# Designing an antibody Fv against an anti-sigma factor antagonist

The target was an anti-sigma factor antagonist from Streptomyces.

Target sequence: MLPNRFDLVVSAQPDVTVVTVTGELDMTTCPYVTRATDDLTLKGQILALDLSALTYMDSSGLNVLLTLRNRAHAEDGVLHLCGVPRQALRVLDLTGTRNLFTLRPCLTP

Starting antibody Fv, numbered sequentially along each chain: VH: EVQLVQSGAEVKKPGSSVKVSCKASGYTFTDYEIHWVRQAPGQGLEWIGEIDPETGYKNYNQKFKDRATLTVDKSTSTAYMELSSLRSEDTAVYYCARTGDKDDYYFGFDIWGQGTLVTVSS VL: DIQMTQSPSSVSASVGDRVTITCKASQGIRDNLAWYQQKPGKSPKLLIYAGNNLQSGVPSRFSDSGSGTDFTLTISSLQPEDFATYFCQQVLYLPFTFGGGTKVEIK

Computed backbone of the complex, before any changes:
């Protein structure tokens, strides 16, 4: 895969903000997720990370997800992980973190 | 034992509304998503929508978005589905069902209510 | 919406027969497929979920194979209690969608 095949799309709606991640979520790409979410107000909101086009996730990716989960909890918001692929799900299982996240199917546009 | 018990059969006129109840027992109601599915006579299954009993977060099949309303009452562990502007093609058995866990939707629907027949005729 | 095409629509079989039912998704759904059994007048019963995971209490004669778009439910040796209608369901994308069903009936 070419490094420039990573993509991140933000779609804000009244009750939910959808962040769609395409490609690999690792040390080089996690800063894009952080920048895209830093300015979001999570109180009373759902932040939905659409991971259905994610091809790979490592421990750096997991750390970003945990940071977002903890922030959403602290701000009285909710983090949803949508369409999590099998490899990423295994990372959650192996690290014992699967039950910390709300795993959802993908939302239809 | 874990079960979902639905309200009884309904006969409705075109243009009216129906509200079907689904009472959960034997488990912690707020730990599982509730889904609504219908089945017309001799037909397949059609997903109507879902609701998270803890937060009230809901999603609808676009086909039903303007006519369906999903609600819960946490104090009675009961979910409700209301369908308005009924027409003859809404005649179906309506089911509530739960996923394995609201935090892990991959399990499909492991517990189903017994179904509620809604008949729409003049 | 993801269309689930199930075939055949019906099959006549005898006790002891091997029965196969296919389900095709209009786009890739990974292994996010569930299978249900439904008897007349009853609600669906979950058989298999998330690939080839057998629900508790379901006999081992039921199995699933496939991934992506093409899936097969197999009943290795049909029993009298297996005469029913079977549905597949994709659970990766909302709205969840079901196959049209396959009625397994006595020959």

The structures and binding effects described here, however plausible, were computed and not measured.

## The edges of the site and the CDR3 loops

The first design was heavy Tyr57Arg/light Arg30Asn. Heavy Tyr57 had rested against target Ile46 and His80, while light Arg30 had hydrogen-bonded to the target backbone at Ser52 and Gly83 and touched Pro85. Carrying both changes, the binder formed a stronger predicted interaction than the starting antibody, and it became the parent sequence.

Heavy Arg57 kept the contact with target Ile46, and light Asn30 kept the bond to target Ser52. Light Leu92 now also met that serine, and light Tyr93 hydrogen-bonded to target Asp50 and Ser52. The shorter asparagine may have let CDR-L3 settle closer, although neither change was tested alone.

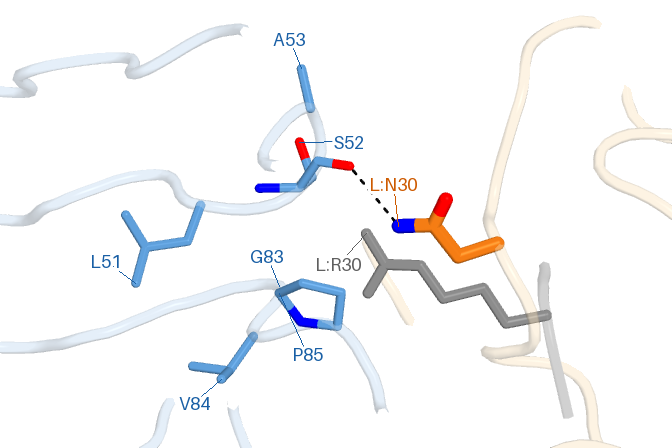
Light Arg30Asn, with the old side chain gray, the new one orange, and target residues including Ser52, Gly83 and Pro85 blue. In every panel, a dashed line is a polar contact in that particular model; the text goes by what most predictions agree on, which may be fewer bonds.

In heavy Asn59Leu/Tyr105Leu, leucines replaced an asparagine that grazed target Leu107 and a tyrosine that lay across target Leu103, Arg104 and Pro105. This variant was predicted to engage the target less strongly than the parent sequence did, and was dropped. Heavy Leu59 only brushed target Arg104, and heavy Leu105 reached only target Pro105. Losing the broad aromatic surface was a likely cause.

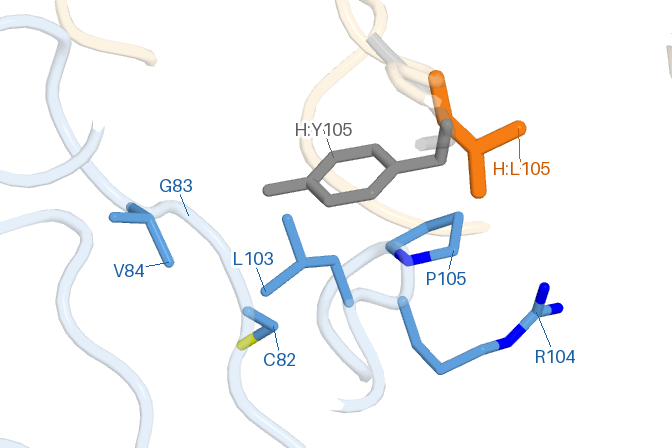
Heavy Tyr105Leu beside target Leu103, Arg104 and Pro105.

Light Leu94Ile altered a residue that nestled against target Pro105 and Leu107 and shared a main-chain hydrogen bond with Cys106. The predicted result was poorer binding, so leucine stayed. Isoleucine made the same contacts, which left the loss unexplained, though branching next to the backbone may have fitted less comfortably.

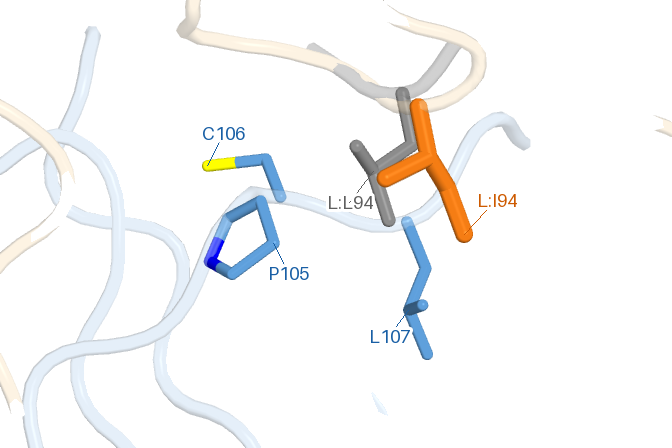
Light Leu94Ile beside target Pro105, Cys106 and Leu107.

Heavy Tyr106Ser/light Asn30Thr replaced a tyrosine with no lasting target contact in the parent sequence and an asparagine bonded to the backbone of target Ser52. For this variant, computed affinity declined sharply, and neither change was kept. Heavy Ser106 hydrogen-bonded to target Arg86, and heavy Asp101 took over the salt bridge from heavy Asp104 to target Arg98. However, neither light Thr30 nor light Tyr93 bonded to target Ser52, suggesting that the light chain's hold had loosened as CDR-H3 rearranged.

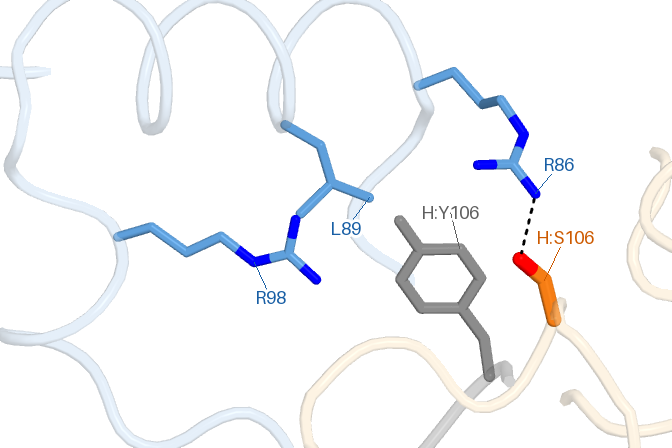
Heavy Tyr106Ser with target Arg86, Leu89 and Arg98.

Light Leu94Arg put a charged residue where leucine had met target Pro105, Cys106 and Leu107. The prediction was a severe impairment, and the parent sequence stood. The leucine's packing and main-chain bond disappeared, and the arginine lay near target Arg104. Repulsion and the lost nonpolar fit probably outweighed new contacts elsewhere, such as that of heavy Tyr106 with target Val84.

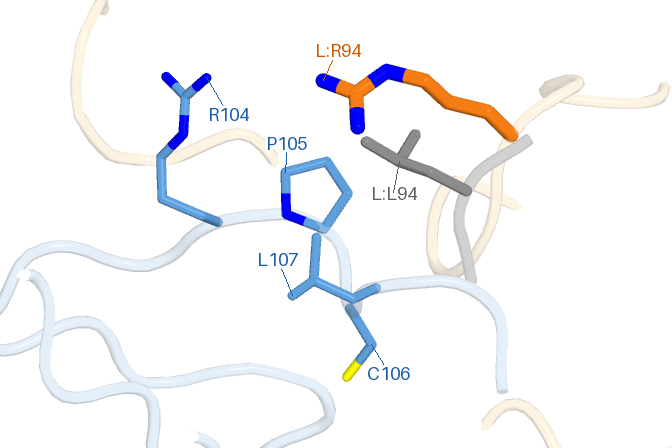
Light Leu94Arg with the target stretch from Arg104 to Leu107.

Light Asn30Leu/Phe96Tyr changed the asparagine bonded to target Ser52 and the ring resting on target Pro105. With this pair, the modelled interaction was weaker than that of the parent sequence, which was retained. Light Tyr96 still met the proline, while light Leu30 touched target Ser52 and Gly83 without a hydrogen bond. Light Leu92 left target Ser52, and light Tyr93 lost its bond to target Asp50 while reaching Pro109. Disturbing this polar patch may have caused the decline.

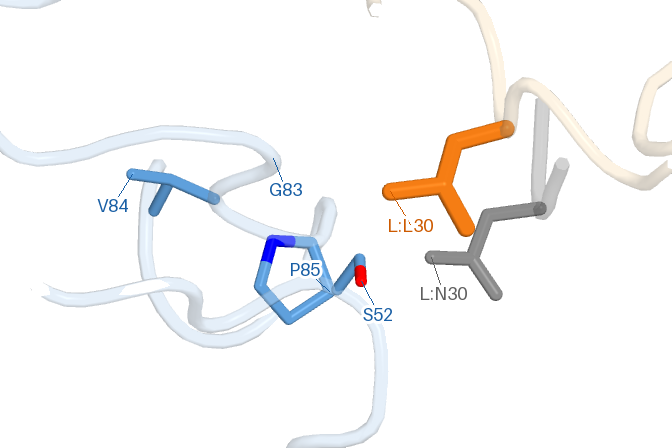
Light Asn30Leu near target Ser52 and Gly83.

## The heavy chain around target Arg98 and Arg104

Heavy Glu33Gln neutralized a side chain that lay against target Arg104 and formed a salt bridge with it. The variant was predicted to engage the target more strongly than the parent sequence did, and took its place. Glutamine kept the packing but not the salt bridge, so the contacts did not explain the gain.

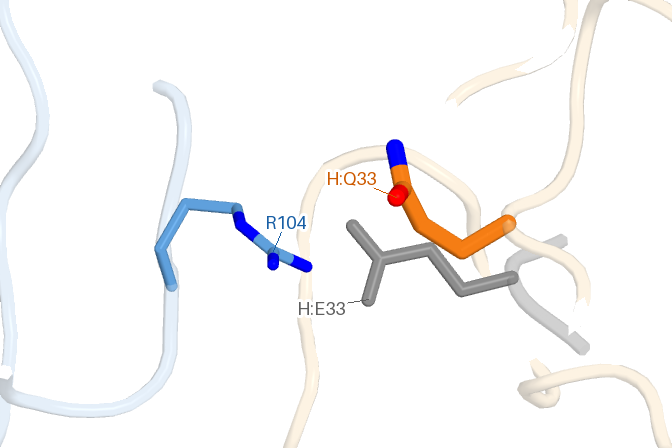
Heavy Glu33Gln beside target Arg104.

Heavy Asp104Tyr/light Leu92Gln replaced an aspartate paired with target Arg98 and a leucine that touched target Ser52 and shared a main-chain bond with Cys106. The computed result was much poorer binding, and the design was set aside. Heavy Tyr104 hydrogen-bonded to target Arg98 and leaned on it and Leu103. Light Gln92 kept only the main-chain bond, light Tyr93 lost its bonds to target Asp50 and Ser52, and heavy Gln33 parted from target Arg104. Either change could have unsettled these neighbours.

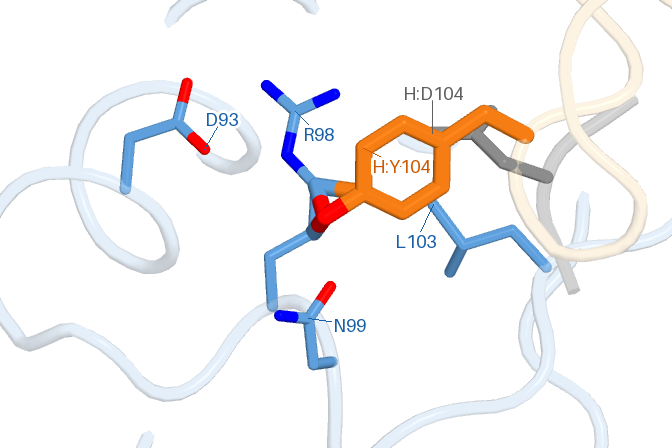
Heavy Asp104Tyr among target Asp93, Arg98, Asn99 and Leu103.

Heavy Asp103Lys/Asp104Gly removed adjacent acids, the first joined backbone to backbone with target Leu103 and the second salt-bridged to target Arg98. Predicted affinity improved, and this design became the parent sequence.

Heavy Lys103 lay against target Asn99 and bonded to its backbone, while heavy Gly104 scarcely reached the target. Heavy Tyr105 moved from target Gly83, Arg104 and Pro105 to Leu89, and heavy Phe107 came onto target Leu103 and Arg104. Glycine allows backbone angles that other residues resist, and it may have freed the loop to reposition these rings.

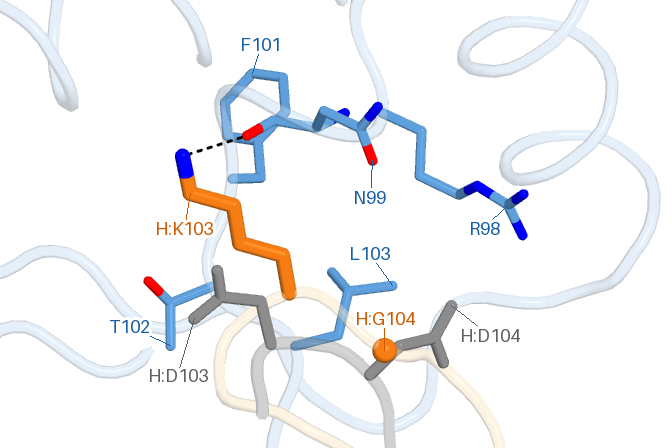
Heavy Asp103Lys/Asp104Gly with target Arg98, Asn99 and Leu103.

Heavy Gly104Asp/light Asn32Tyr changed a glycine that skimmed target Leu103 and an asparagine with no stable partner on the target. The prediction was impaired binding, so the parent sequence remained. Heavy Asp104 regained the salt bridge to target Arg98, and light Tyr32 met target Gly83 and Val84, bonding to the latter's backbone. Yet heavy Tyr105 slid back and heavy Phe107 lost its packing, which suggested that the ring arrangement was worth more than the salt bridge.

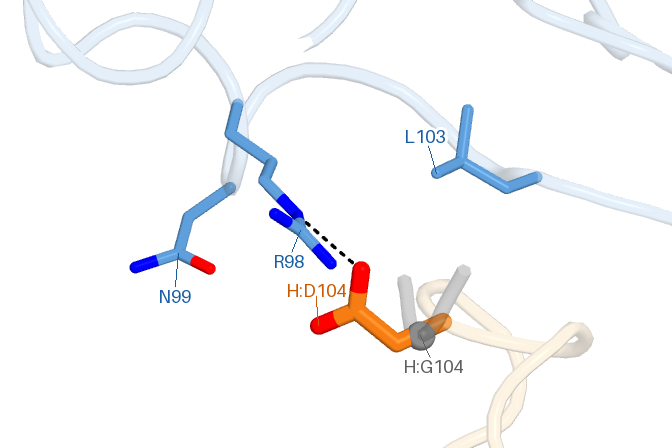
Heavy Gly104Asp near target Arg98, Asn99 and Leu103.

Heavy Gln33Glu returned the charge to a residue resting on target Arg104. Carrying this change, the binder formed a predicted interaction that roughly matched that of the parent sequence, so glutamine stayed. The salt bridge re-formed, but the cost of stripping water from the charges may have offset it.

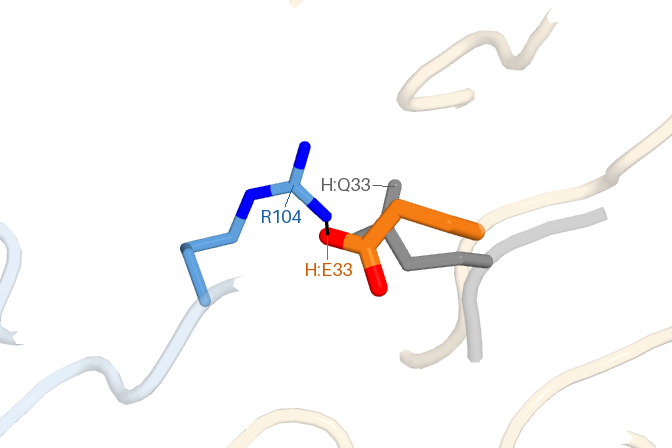
Heavy Gln33Glu beside target Arg104.

## The light-chain loops and their heavy-chain neighbours

Light Leu94Ile was then made in the current parent sequence, where leucine still lay against target Pro105 and Leu107 and bonded to Cys106. This variant was predicted to engage the target far less strongly, and was discarded. No reliable bound structure emerged, so its contacts could not be read. Since the two side chains are isomers, shape apparently mattered here as well as hydrophobicity.

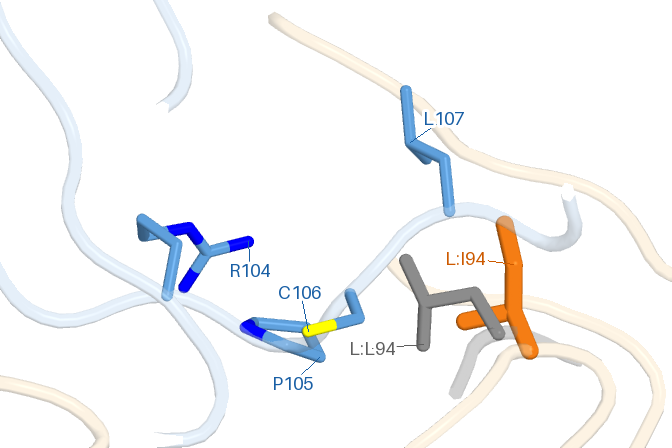
Light Leu94Ile with target Arg104, Pro105, Cys106 and Leu107.

Heavy Lys103Asp/light Asn32Tyr replaced the lysine that contacted target Asn99 and the asparagine that lacked a steady partner. Computed binding was essentially unaffected, and the pair was not adopted. Heavy Asp103 hydrogen-bonded through its backbone to target Arg98, while light Tyr32 touched target Gly83 and bonded to the Val84 backbone. The two effects may each have been small, or may have cancelled.

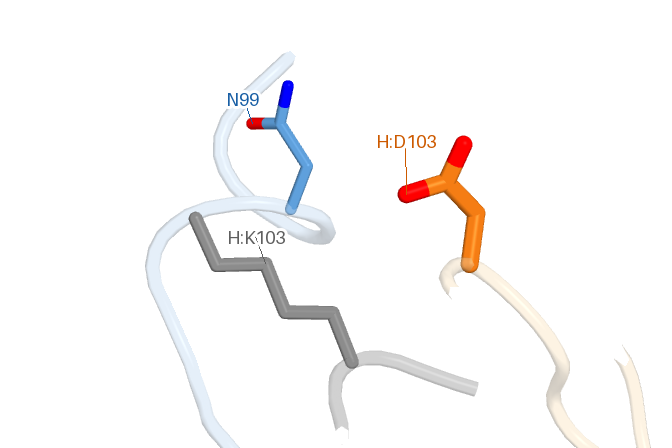
Heavy Lys103Asp near target Asn99, with the old binder laid onto the new pose.

Heavy Arg57Val/light Leu94Ile altered the arginine against target Ile46 and the leucine along target Pro105 to Leu107. Predicted affinity fell steeply, and the parent sequence was kept. The binder could not be placed on the target with confidence. Light Leu94Ile alone had done the same, so little could be inferred about the valine.

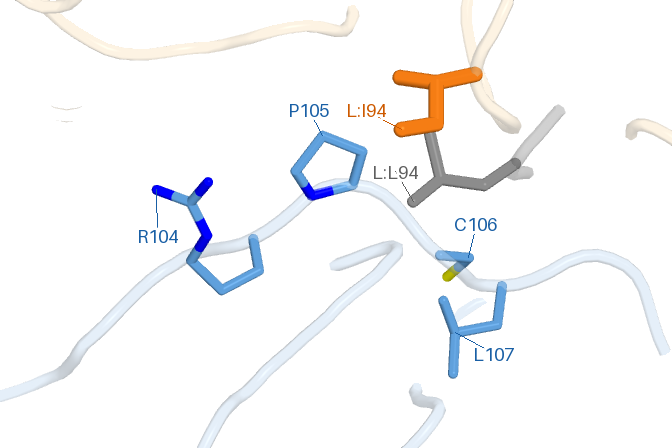
Light Leu94Ile alongside the target segment from Arg104 to Leu107.

Heavy Asn59Glu/Gly104Val changed residues with only glancing contacts, the asparagine with target Arg104 and Leu107 and the glycine with target Leu103. A large impairment was predicted, and both changes were dropped. Heavy Glu59 formed a salt bridge with target Arg104, and heavy Val104 touched target Arg98. Meanwhile heavy Gln33 lost target Arg104, and heavy Phe107 lost target Leu103. Valine may have restricted the loop, or glutamate may have drawn the arginine aside.

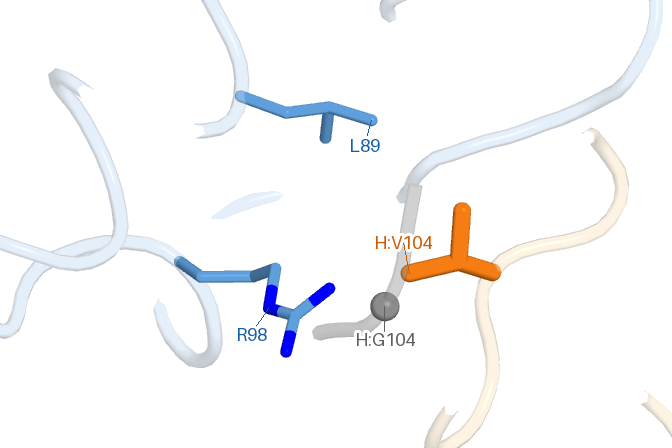
Heavy Gly104Val near target Leu89 and Arg98, with the old binder laid onto the new pose.

Heavy Gly104Tyr/light Tyr93Phe replaced the glycine near target Leu103 and a tyrosine that bonded to target Asp50 and Ser52 while covering Cys106 and Leu107. With these changes, the modelled interaction was much weaker than that of the parent sequence, which stood. Lacking a hydroxyl, light Phe93 only lay against target Cys106 and Pro109. Heavy Tyr104 contacted target Arg98, Asn99 and Leu103, but heavy Tyr105 shifted back and heavy Phe107 lost its packing. Both the missing bonds and the rearranged loop plausibly contributed.

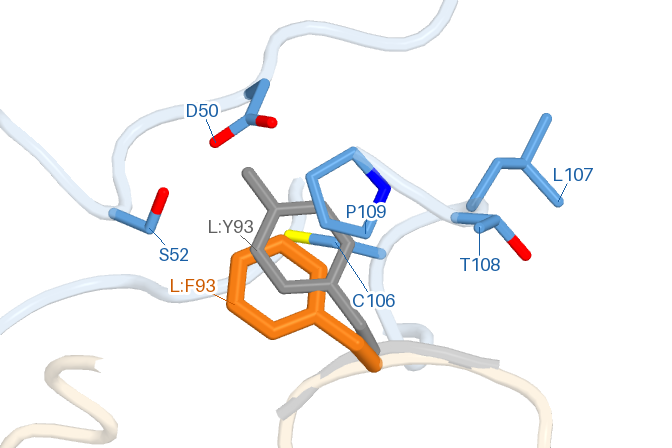
Light Tyr93Phe with target Asp50, Ser52 and Cys106 to Pro109.

Heavy Gln33Glu/Lys103Asp placed acids where glutamine had rested on target Arg104 and lysine had contacted target Asn99. The variant was predicted to engage the target more strongly than the parent sequence did, and was carried forward. Heavy Glu33 formed its salt bridge with target Arg104, and the backbone of heavy Asp103 bonded to target Arg98. Added negative charge may have suited these arginines. However, the glutamate alone had made little difference and the aspartate was never tested alone, so the gain belonged to the pair.

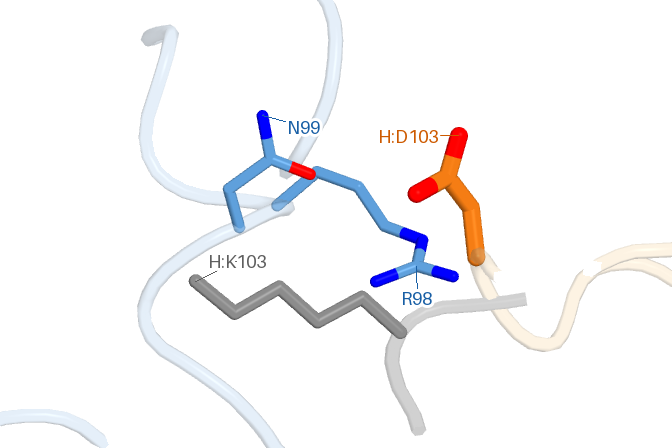
Heavy Lys103Asp near target Arg98 and Asn99, with the old binder laid onto the new pose.

## The interface as a whole

That design was the best overall, with a confidently modelled interface and far better predicted binding than the start. Heavy positions 33 and 103 had returned to their original residues, leaving the net changes heavy Tyr57Arg/heavy Asp104Gly/light Arg30Asn.

Final sequence: VH: EVQLVQSGAEVKKPGSSVKVSCKASGYTFTDYEIHWVRQAPGQGLEWIGEIDPETGRKNYNQKFKDRATLTVDKSTSTAYMELSSLRSEDTAVYYCARTGDKDGYYFGFDIWGQGTLVTVSS VL: DIQMTQSPSSVSASVGDRVTITCKASQGINDNLAWYQQKPGKSPKLLIYAGNNLQSGVPSRFSDSGSGTDFTLTISSLQPEDFATYFCQQVLYLPFTFGGGTKVEIK

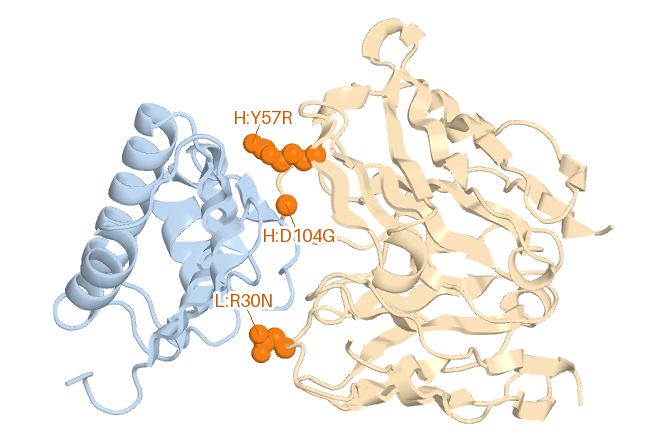
The whole final complex, with the target pale blue, the binder pale orange and the side chains that differ from the start as orange spheres.

On the light chain, the predictions favored a close fit along target Pro105 to Thr108. Light Leu92 and Leu94 made main-chain bonds to target Cys106, and light Phe96 covered target Pro105. The clearest preference was for leucine at light 94, where isoleucine and arginine each lowered predicted binding on their own. Paired changes also pointed to hydrogen-bonding side chains near target Asp50 and Ser52, supplied by light Tyr93 and Asn30.

On the heavy chain, they favored the acids Glu33 and Glu50 facing target Arg104, although the value of the charge at heavy 33 depended on context. Heavy Arg57 lay against target Ile46. Aromatic rings carried CDR-H3, with heavy Tyr105 against target Leu89, Asp93 and Arg98, and heavy Phe107 across target Leu103 to Pro105. Glycine at heavy 104 appeared to permit this arrangement, though it was never changed alone. The predictions argued against replacing that glycine, removing the polar groups facing target Ser52, or adding a salt bridge at the expense of the surrounding packing.